Side-chain substitutions in a minibinder against PrtN

Our target is the pyocin activator protein PrtN from Gammaproteobacteria, with this sequence: MKMNDVEVLTVALEGDLLKLHGPIMTGDHLLKALGYASQEALRQSIVRNTVPVPVFKMEKRRGYFVLVKDVANYLAQRRYAIKAGGSYID

Our starting binder has 90 residues: MKSLKEKAEEIRRLLGEKLFEPLKKGFEEMGFSEEDAEKLAKSLSSMNIWAVFILEAMKKNAKSERIRKVASNLIRYFDEEFEELQKKLL

The predicted pose of the binder on its target:
């Protein structure tokens, strides 16, 4: 049942994010979804390999990209970790 | 038997019906005009899973204690209704 809670939230959140963005997020939407203050902060996190979801580049497209599915899963897991009284990830 | 995706979609739809009035009231308490509060509530109730992550950001980052309190109350309401719908549908 607790594993179903994260799965339900993930699938529900993915539904909203797909309506907003399609299957891929980038730009300011990516920054705000993952909590980065700037493109520079994201770039530093990429260099340090501390981004919590896979980040990729697309041919002939500027910027960094993530899958909505991965963002939804990350946010759902984080939310249930907070509710369970777990430590925040710094 | 409905799939997890179909059940999650039904939860999103039903939750939207429950969240519109609380969201509108909450935005009015935050200082939005009735017209703007209604527009925001209508938009966010249709993306109500994503809306809770926006409310979490308000709770964490808003300068106004009033805004933080209203956001916290809306999040609690969301969690209670989401959990209740999970019990009924899953």
């Amino acid at each position: 049942m607790k594993m179903n809670d994260v799965e339900v939230l993930t699938v529900a959140l993915e539904g909203d994010l797909l309506k907003l963005h399609g299957p891929i997020m980038t730009g300011d939407h990516l920054l705000k979804a993952l909590g980065y203050a700037s493109q520079e902060a994201l770039r530093q996190s990429i260099v340090r390999n501390t981004v919590p979801v896979p980040v990729f580049k697309m041919e002939k497209r500027r910027g960094y990209f993530v899958l909505v599915k991965d963002v939804a899963n990350y946010l759902a897991q984080r939310r249930y970790a907070i509710k369970a009284g777990g430590s925040y990830i710094d | 038997m409905k799939s997890l995706k179909e059940k999650a979609e039904e939860i999103r739809r039903l939750l939207g019906e429950k969240l519109f009035e609380p969201l509108k009231k909450g935005f009015e308490e935050m200082g939005f005009s009735e017209e703007d509060a209604e527009k925001l509530a209508k938009s966010l109730s249709s993306m109500n899973i994503w809306a809770v992550f926006i409310l979490e950001a308000m709770k964490k980052n808003a300068k106004s204690e009033r805004i933080r309190k209203v956001a916290s109350n809306l999040i609690r309401y969301f969690d209670e209704e989401f959990e209740e719908l999970q019990k009924k549908l899953l």

The site is a helical surface of the target. Val8, Leu9, Val11, Ala12, Leu13, Leu17, Leu20 and Leu75 make up its nonpolar part, while Asp5, Asp16, Lys19, Arg79 and Lys83 supply charge. The binder meets it mainly with helices 1, 3 and 4 and the loop leading into helix 3. Every structure and outcome here is a computer prediction, not a measurement. Each trial alters the running best, which at first is the starting design.

Trial 1. The predicted effect of Arg12His is to reduce target engagement. In helix 1, the binder's Arg12 lies against the target's Ala12, Gly15 and Asp16 and forms a salt bridge with that aspartate, although it also sits near the target's positive Lys19. With histidine, no reliable bound structure emerges. A shorter, mostly neutral side chain probably cannot maintain the bridge, and we keep arginine.

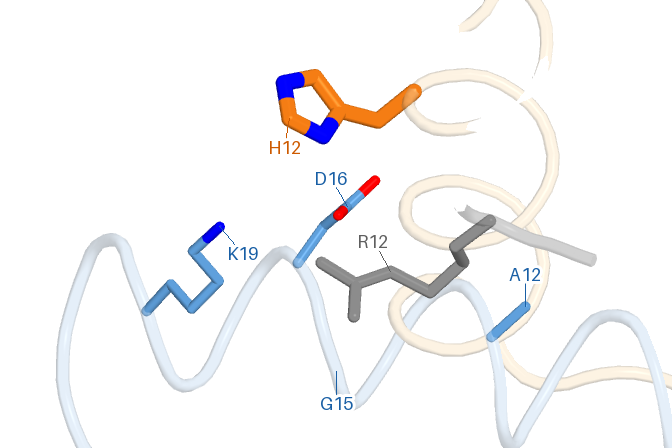
Arg12His overlaid on the earlier pose, with the old side chain in gray, the new one in orange, and target Ala12, Gly15, Asp16 and Lys19 in blue. Throughout, dashed lines are the polar contacts of just the one model drawn; the discussion ignores those that don't recur across predictions.

Trial 2. The Asn48Pro form of the binder is predicted to grip the target far more tightly. At the start of binder helix 3, Asn48 makes a backbone hydrogen bond to the target's Asp16, whereas proline only grazes it. The contacts therefore don't explain the gain. Proline often suits the first turn of a helix, and its rigidity may hold this segment ready to bind. This becomes the running best.

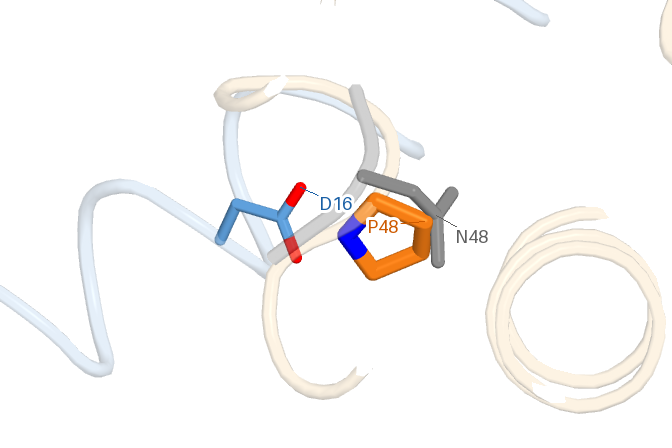
Asn48Pro beside target Asp16.

Trial 3. As a variant of the running best, Ala8Trp with Arg12Phe, Met47Tyr and Glu56Tyr is a far weaker predicted binder. Aromatic rings replace a small alanine facing the target's Val11 and Ala12, a loop methionine resting on its Asp16 and Leu20, and salt-bridge partners of its Asp16 and Arg79. The variant cannot be placed with confidence. Crowding and lost charge pairs are both plausible causes, and we keep none of these substitutions.

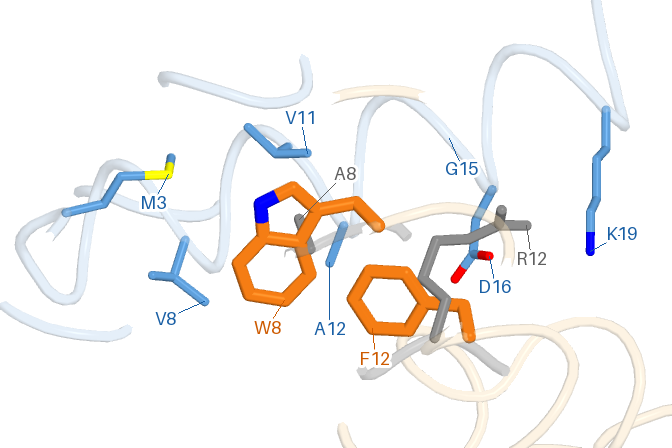
Arg12Phe and Ala8Trp with target Met3, Val8, Val11, Ala12, Gly15, Asp16 and Lys19.

Trial 4. Consider Met47Val, which improves predicted binding. This binder loop residue rests against the target's Asp16 and Leu20 both before and after, so its partners offer no explanation. Perhaps the compact, branched valine covers the patch with less flexibility to lose than methionine. We carry Val47 forward.

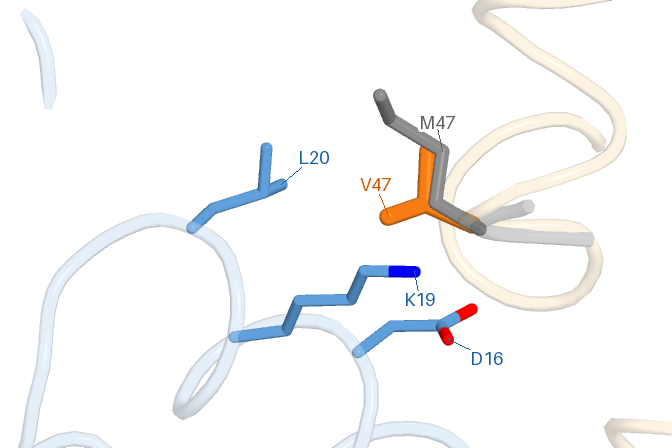
Met47Val with target Asp16, Lys19 and Leu20.

Trial 5. In the variant with Ala8Ser, Asp79Lys, Glu83Asp and Gln86Asn, predicted recognition of the target is far poorer. In helix 4, the binder's Asp79 pairs with the target's Arg79 and Lys83, so lysine there would likely be repelled. Serine also brings polarity to a nonpolar contact, and asparagine may fall short of the target's Asp5 and Val8, which glutamine reaches. Binder Glu83 has no consistent partner at this stage. With no dependable structure and several changes together, we cannot assign blame, and the running best stands.

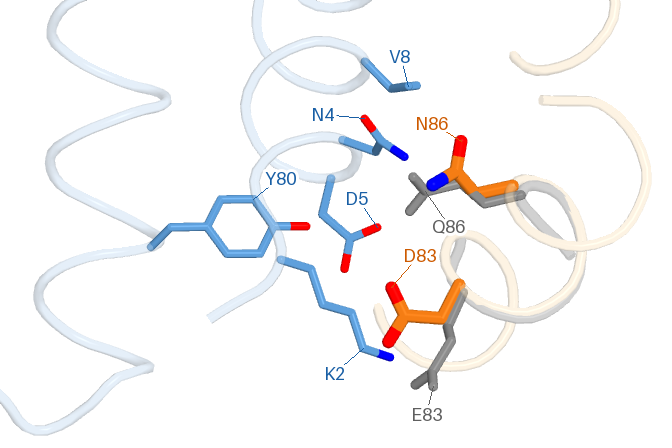
Gln86Asn and Glu83Asp overlaid on the earlier pose, with target Lys2, Asn4, Asp5, Val8 and Tyr80.

Trial 6. Should Val47Arg, Ile49Met, Trp50Tyr and Phe78Tyr be made, recognition is expected to deteriorate sharply. Binder positions 47 and 49 keep their partners, and 78 stays marginal. In helix 3, Trp50 covers the target's Leu13, Asp16, Leu17 and Leu20; tyrosine keeps the backbone hydrogen bond to Asp16 and reaches target Leu75, but stops packing against Asp16 and Leu20. Binder Ser46 also loses its hydrogen bond to target Lys19, and binder Asp79 its bridge to target Lys83. The smaller ring may fill the patch less well, though it is not tested alone. We discard the set.

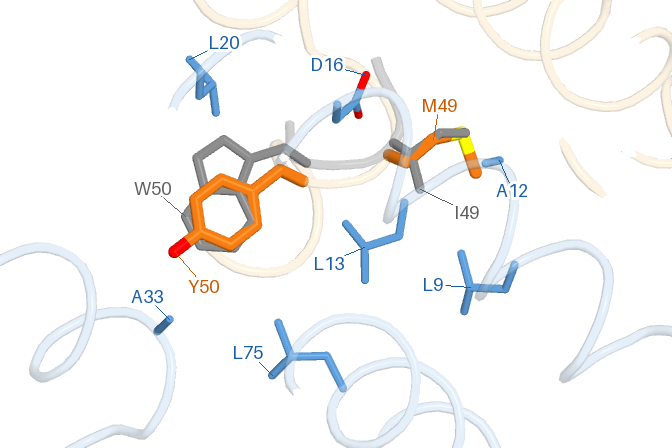
Trp50Tyr and Ile49Met with target Leu9, Ala12, Leu13, Asp16, Leu20, Ala33 and Leu75.

Trial 7. With Lys5Leu, computed target engagement is comparable to the running best. Either side chain at this helix 1 position merely brushes the target's Val11, so a more hydrophobic one presumably has little to gain. Lysine stays.

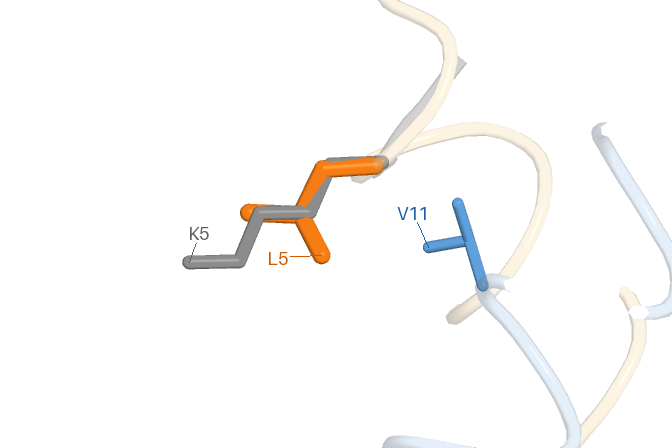
Lys5Leu beside target Val11.

Trial 8. The Val47Gly form is predicted to grip the target less tightly. Without a side chain here, the binder's loop loses the target's Leu20 and scarcely reaches its Asp16. Lost packing and a looser backbone may both contribute, and we retain valine.

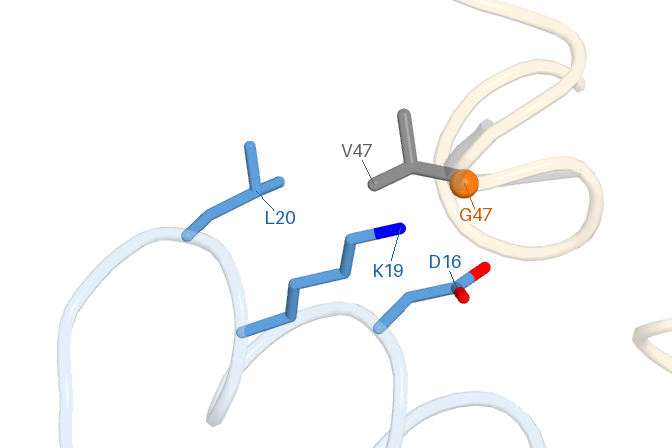
Val47Gly with target Asp16, Lys19 and Leu20.

Trial 9. As a variant of the running best, Pro48Lys is a much weaker predicted binder. Proline has only a glancing contact with the target's Asp16, yet with lysine no convincing complex appears. Since both asparagine and lysine fare far worse, proline's value probably lies in shaping the backbone. It remains in place.

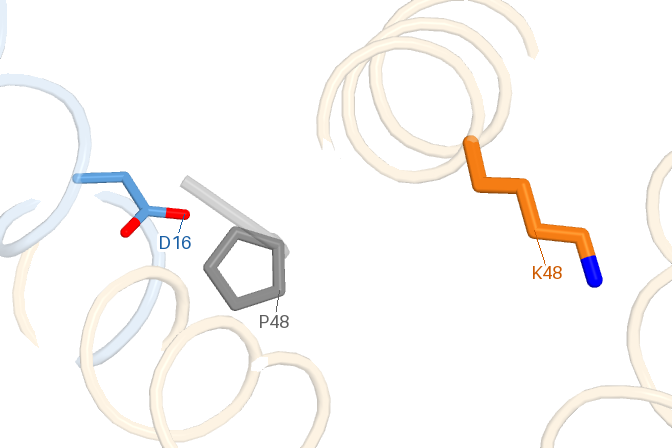
Pro48Lys overlaid on the earlier pose, beside target Asp16.

Trial 10. Consider Ser46Gly, Ile49Ala, Gln86Val and Leu90Gln, which together improve predicted binding. Binder positions 46 and 49 keep their backbone hydrogen bonds to the target's Lys19 and Asp16, though alanine no longer packs against the aspartate. In helix 4, Val86 gives up glutamine's hydrogen bond to target Asp5 and sits against target Asn4 and Val8. At the binder's tail, Gln90 hydrogen-bonds to that Asn4, where leucine had no lasting contact. Binder Phe82 now meets target Asp5, and binder Glu83 pairs with target Lys83, while nearing the like-charged Asp5. We carry all four substitutions forward.

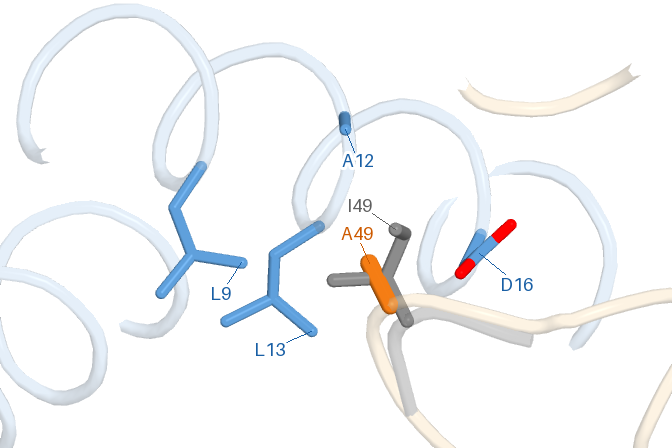
Ile49Ala with target Leu9, Ala12, Leu13 and Asp16.

Trial 11. In the Gly46Ser variant, predicted recognition is about equal to that of the running best. This position at the end of binder helix 2 hydrogen-bonds to the target's Lys19 either way. Because the bond involves the backbone, the side chain likely matters little. Glycine stays.

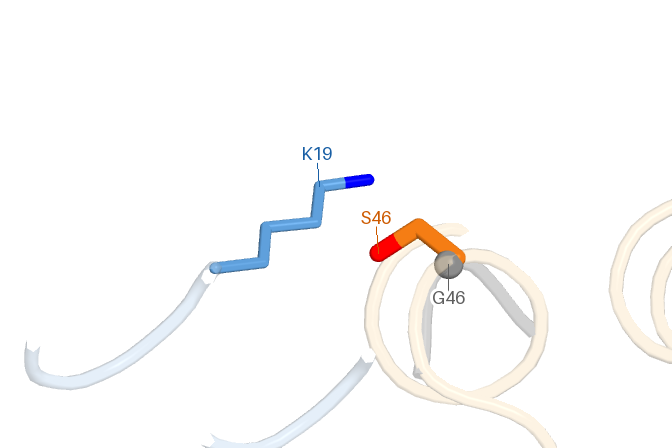
Gly46Ser beside target Lys19.

Trial 12. Should Ala49Ile be made, recognition is expected to continue essentially unaltered. Both residues sit against the target's Ala12 and Leu13. Isoleucine restores packing against target Asp16, while binder Phe82 loses touch with target Asp5. We keep alanine. These two neutral reversions suggest that the gain in trial 10 comes from position 86, position 90 or both.

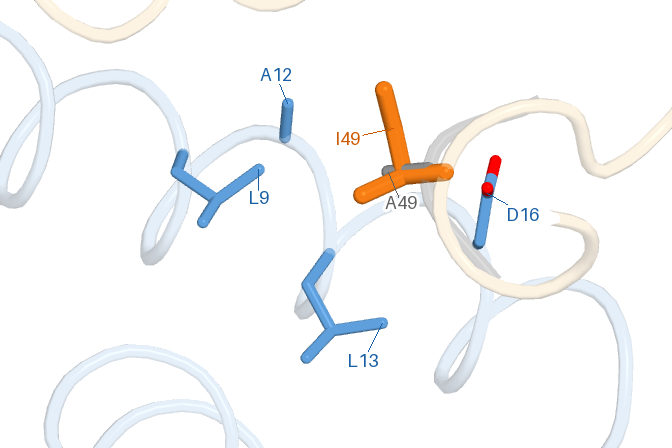
Ala49Ile with target Leu9, Ala12, Leu13 and Asp16.

Trial 13. Glu56Asp leaves modelled target engagement comparable to the running best. From binder helix 3, either acid forms a salt bridge with the target's Arg79, whose long side chain can probably accommodate the difference in reach. We stay with glutamate.

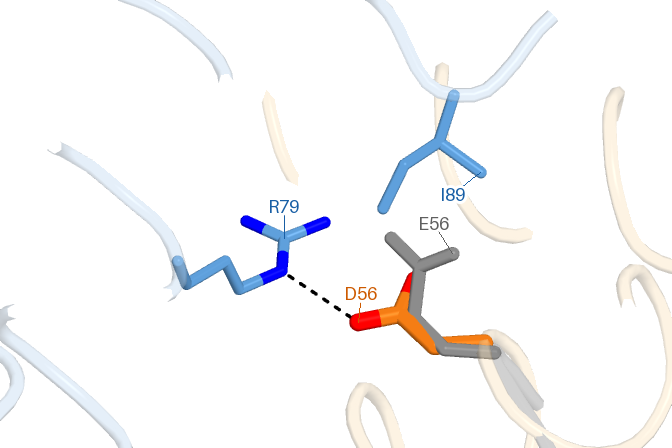
Glu56Asp with target Arg79 and Ile89.

Trial 14. The Asp79Tyr form is predicted to hold the target far less tightly. Tyrosine lies against the target's Leu9 and Arg79 and hydrogen-bonds to the arginine, while binder Phe78 and Glu83 gain contacts with target Leu9 and Tyr80, respectively. But aspartate's salt bridges to the target's Arg79 and Lys83 disappear, as does binder Val52's packing against that arginine. The new contacts apparently cannot replace a negative charge beside this basic patch, so aspartate stays.

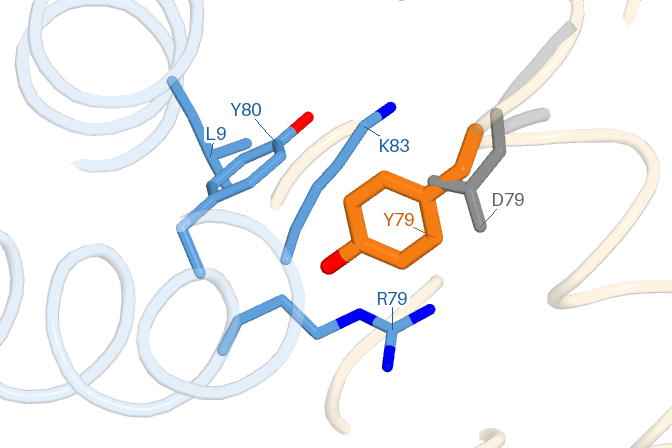
Asp79Tyr with target Leu9, Arg79, Tyr80 and Lys83.

Trial 15. As a variant of the running best, Val52Leu with Glu56Ile, Ile75Gln and Val86Leu is a far weaker predicted binder. Beforehand, the target's Arg79 rests against binder Val52, pairs with binder Glu56 and lightly touches binder Ile75, while binder Val86 meets the target's Asn4 and Val8. Afterwards there is no trustworthy structure to inspect. Losing the acid or enlarging the valines could be responsible, and we adopt none of the changes.

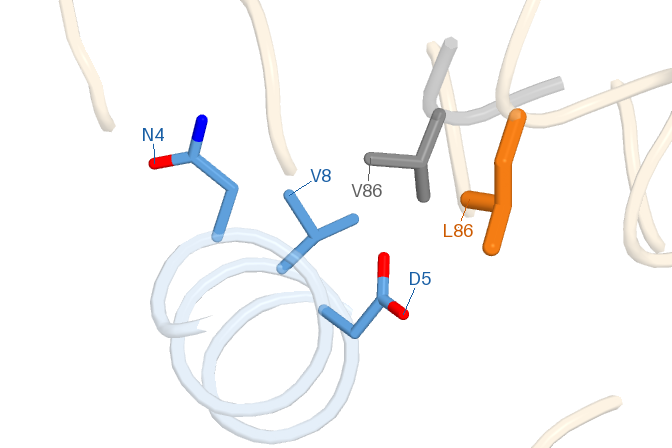
Val86Leu overlaid on the earlier pose, with target Asn4, Asp5 and Val8.

Trial 16. Consider Leu4Phe, Arg12Lys, Val47Ala and Ile75Leu, which together greatly worsen predicted binding. They alter the binder's leucine against target Glu7, Val8 and Val11, its salt bridge to Asp16, its loop packing against Asp16 and Leu20, and a faint contact with target Arg79. The new bound arrangement is uncertain. Trials 1 and 8 make positions 12 and 47 reasonable suspects, but neither is isolated here. The running best stands.

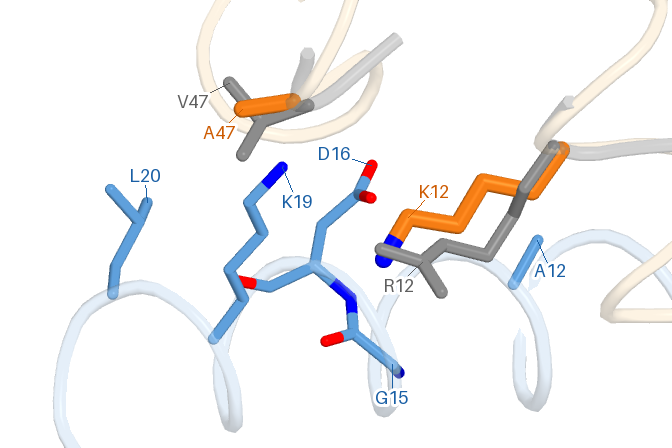
Arg12Lys and Val47Ala overlaid on the earlier pose, with target Ala12, Gly15, Asp16, Lys19 and Leu20.

The best design overall is the one from trial 10, carrying Ser46Gly, Met47Val, Asn48Pro, Ile49Ala, Gln86Val and Leu90Gln. Its interface is modelled with confidence, and its predicted binding is far better than that of the start.

Here is its sequence: MKSLKEKAEEIRRLLGEKLFEPLKKGFEEMGFSEEDAEKLAKSLSGVPAWAVFILEAMKKNAKSERIRKVASNLIRYFDEEFEELVKKLQ

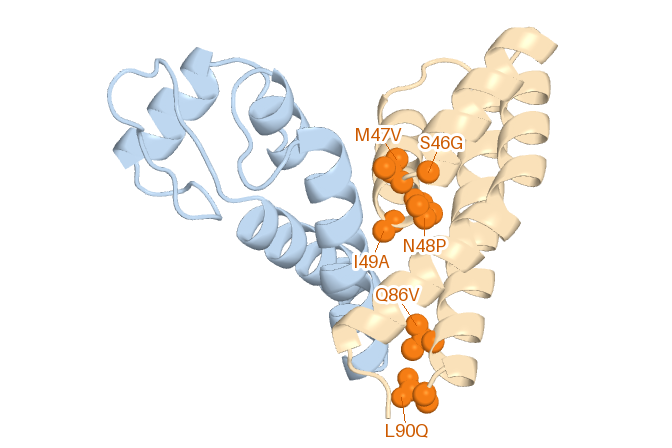
The whole final complex, with the target in pale blue, the binder in pale orange, and side chains that differ from the start as orange spheres.

So what does PrtN want from a binder? Around the target's Asp16, the predictions favor a binder with arginine at 12, valine at 47 and proline at 48, opening a helix whose backbone at 49 and 50 hydrogen-bonds to that aspartate. Opposite the target's Arg79 and Lys83, they favor aspartate at binder position 79 and accept either acid at 56. The binder's Leu4, Ala8, Trp50, Phe53 and Phe82 cover the nonpolar surface, although none is tested alone, and its Val86 and Gln90 are favored as part of a group.

The predictions leave some freedom at binder positions 5, 46 and 49. They argue against replacing the proline, stripping the side chain from 47, or trading the salt bridges at 12 and 79 for aromatic rings, even where a ring makes new contacts.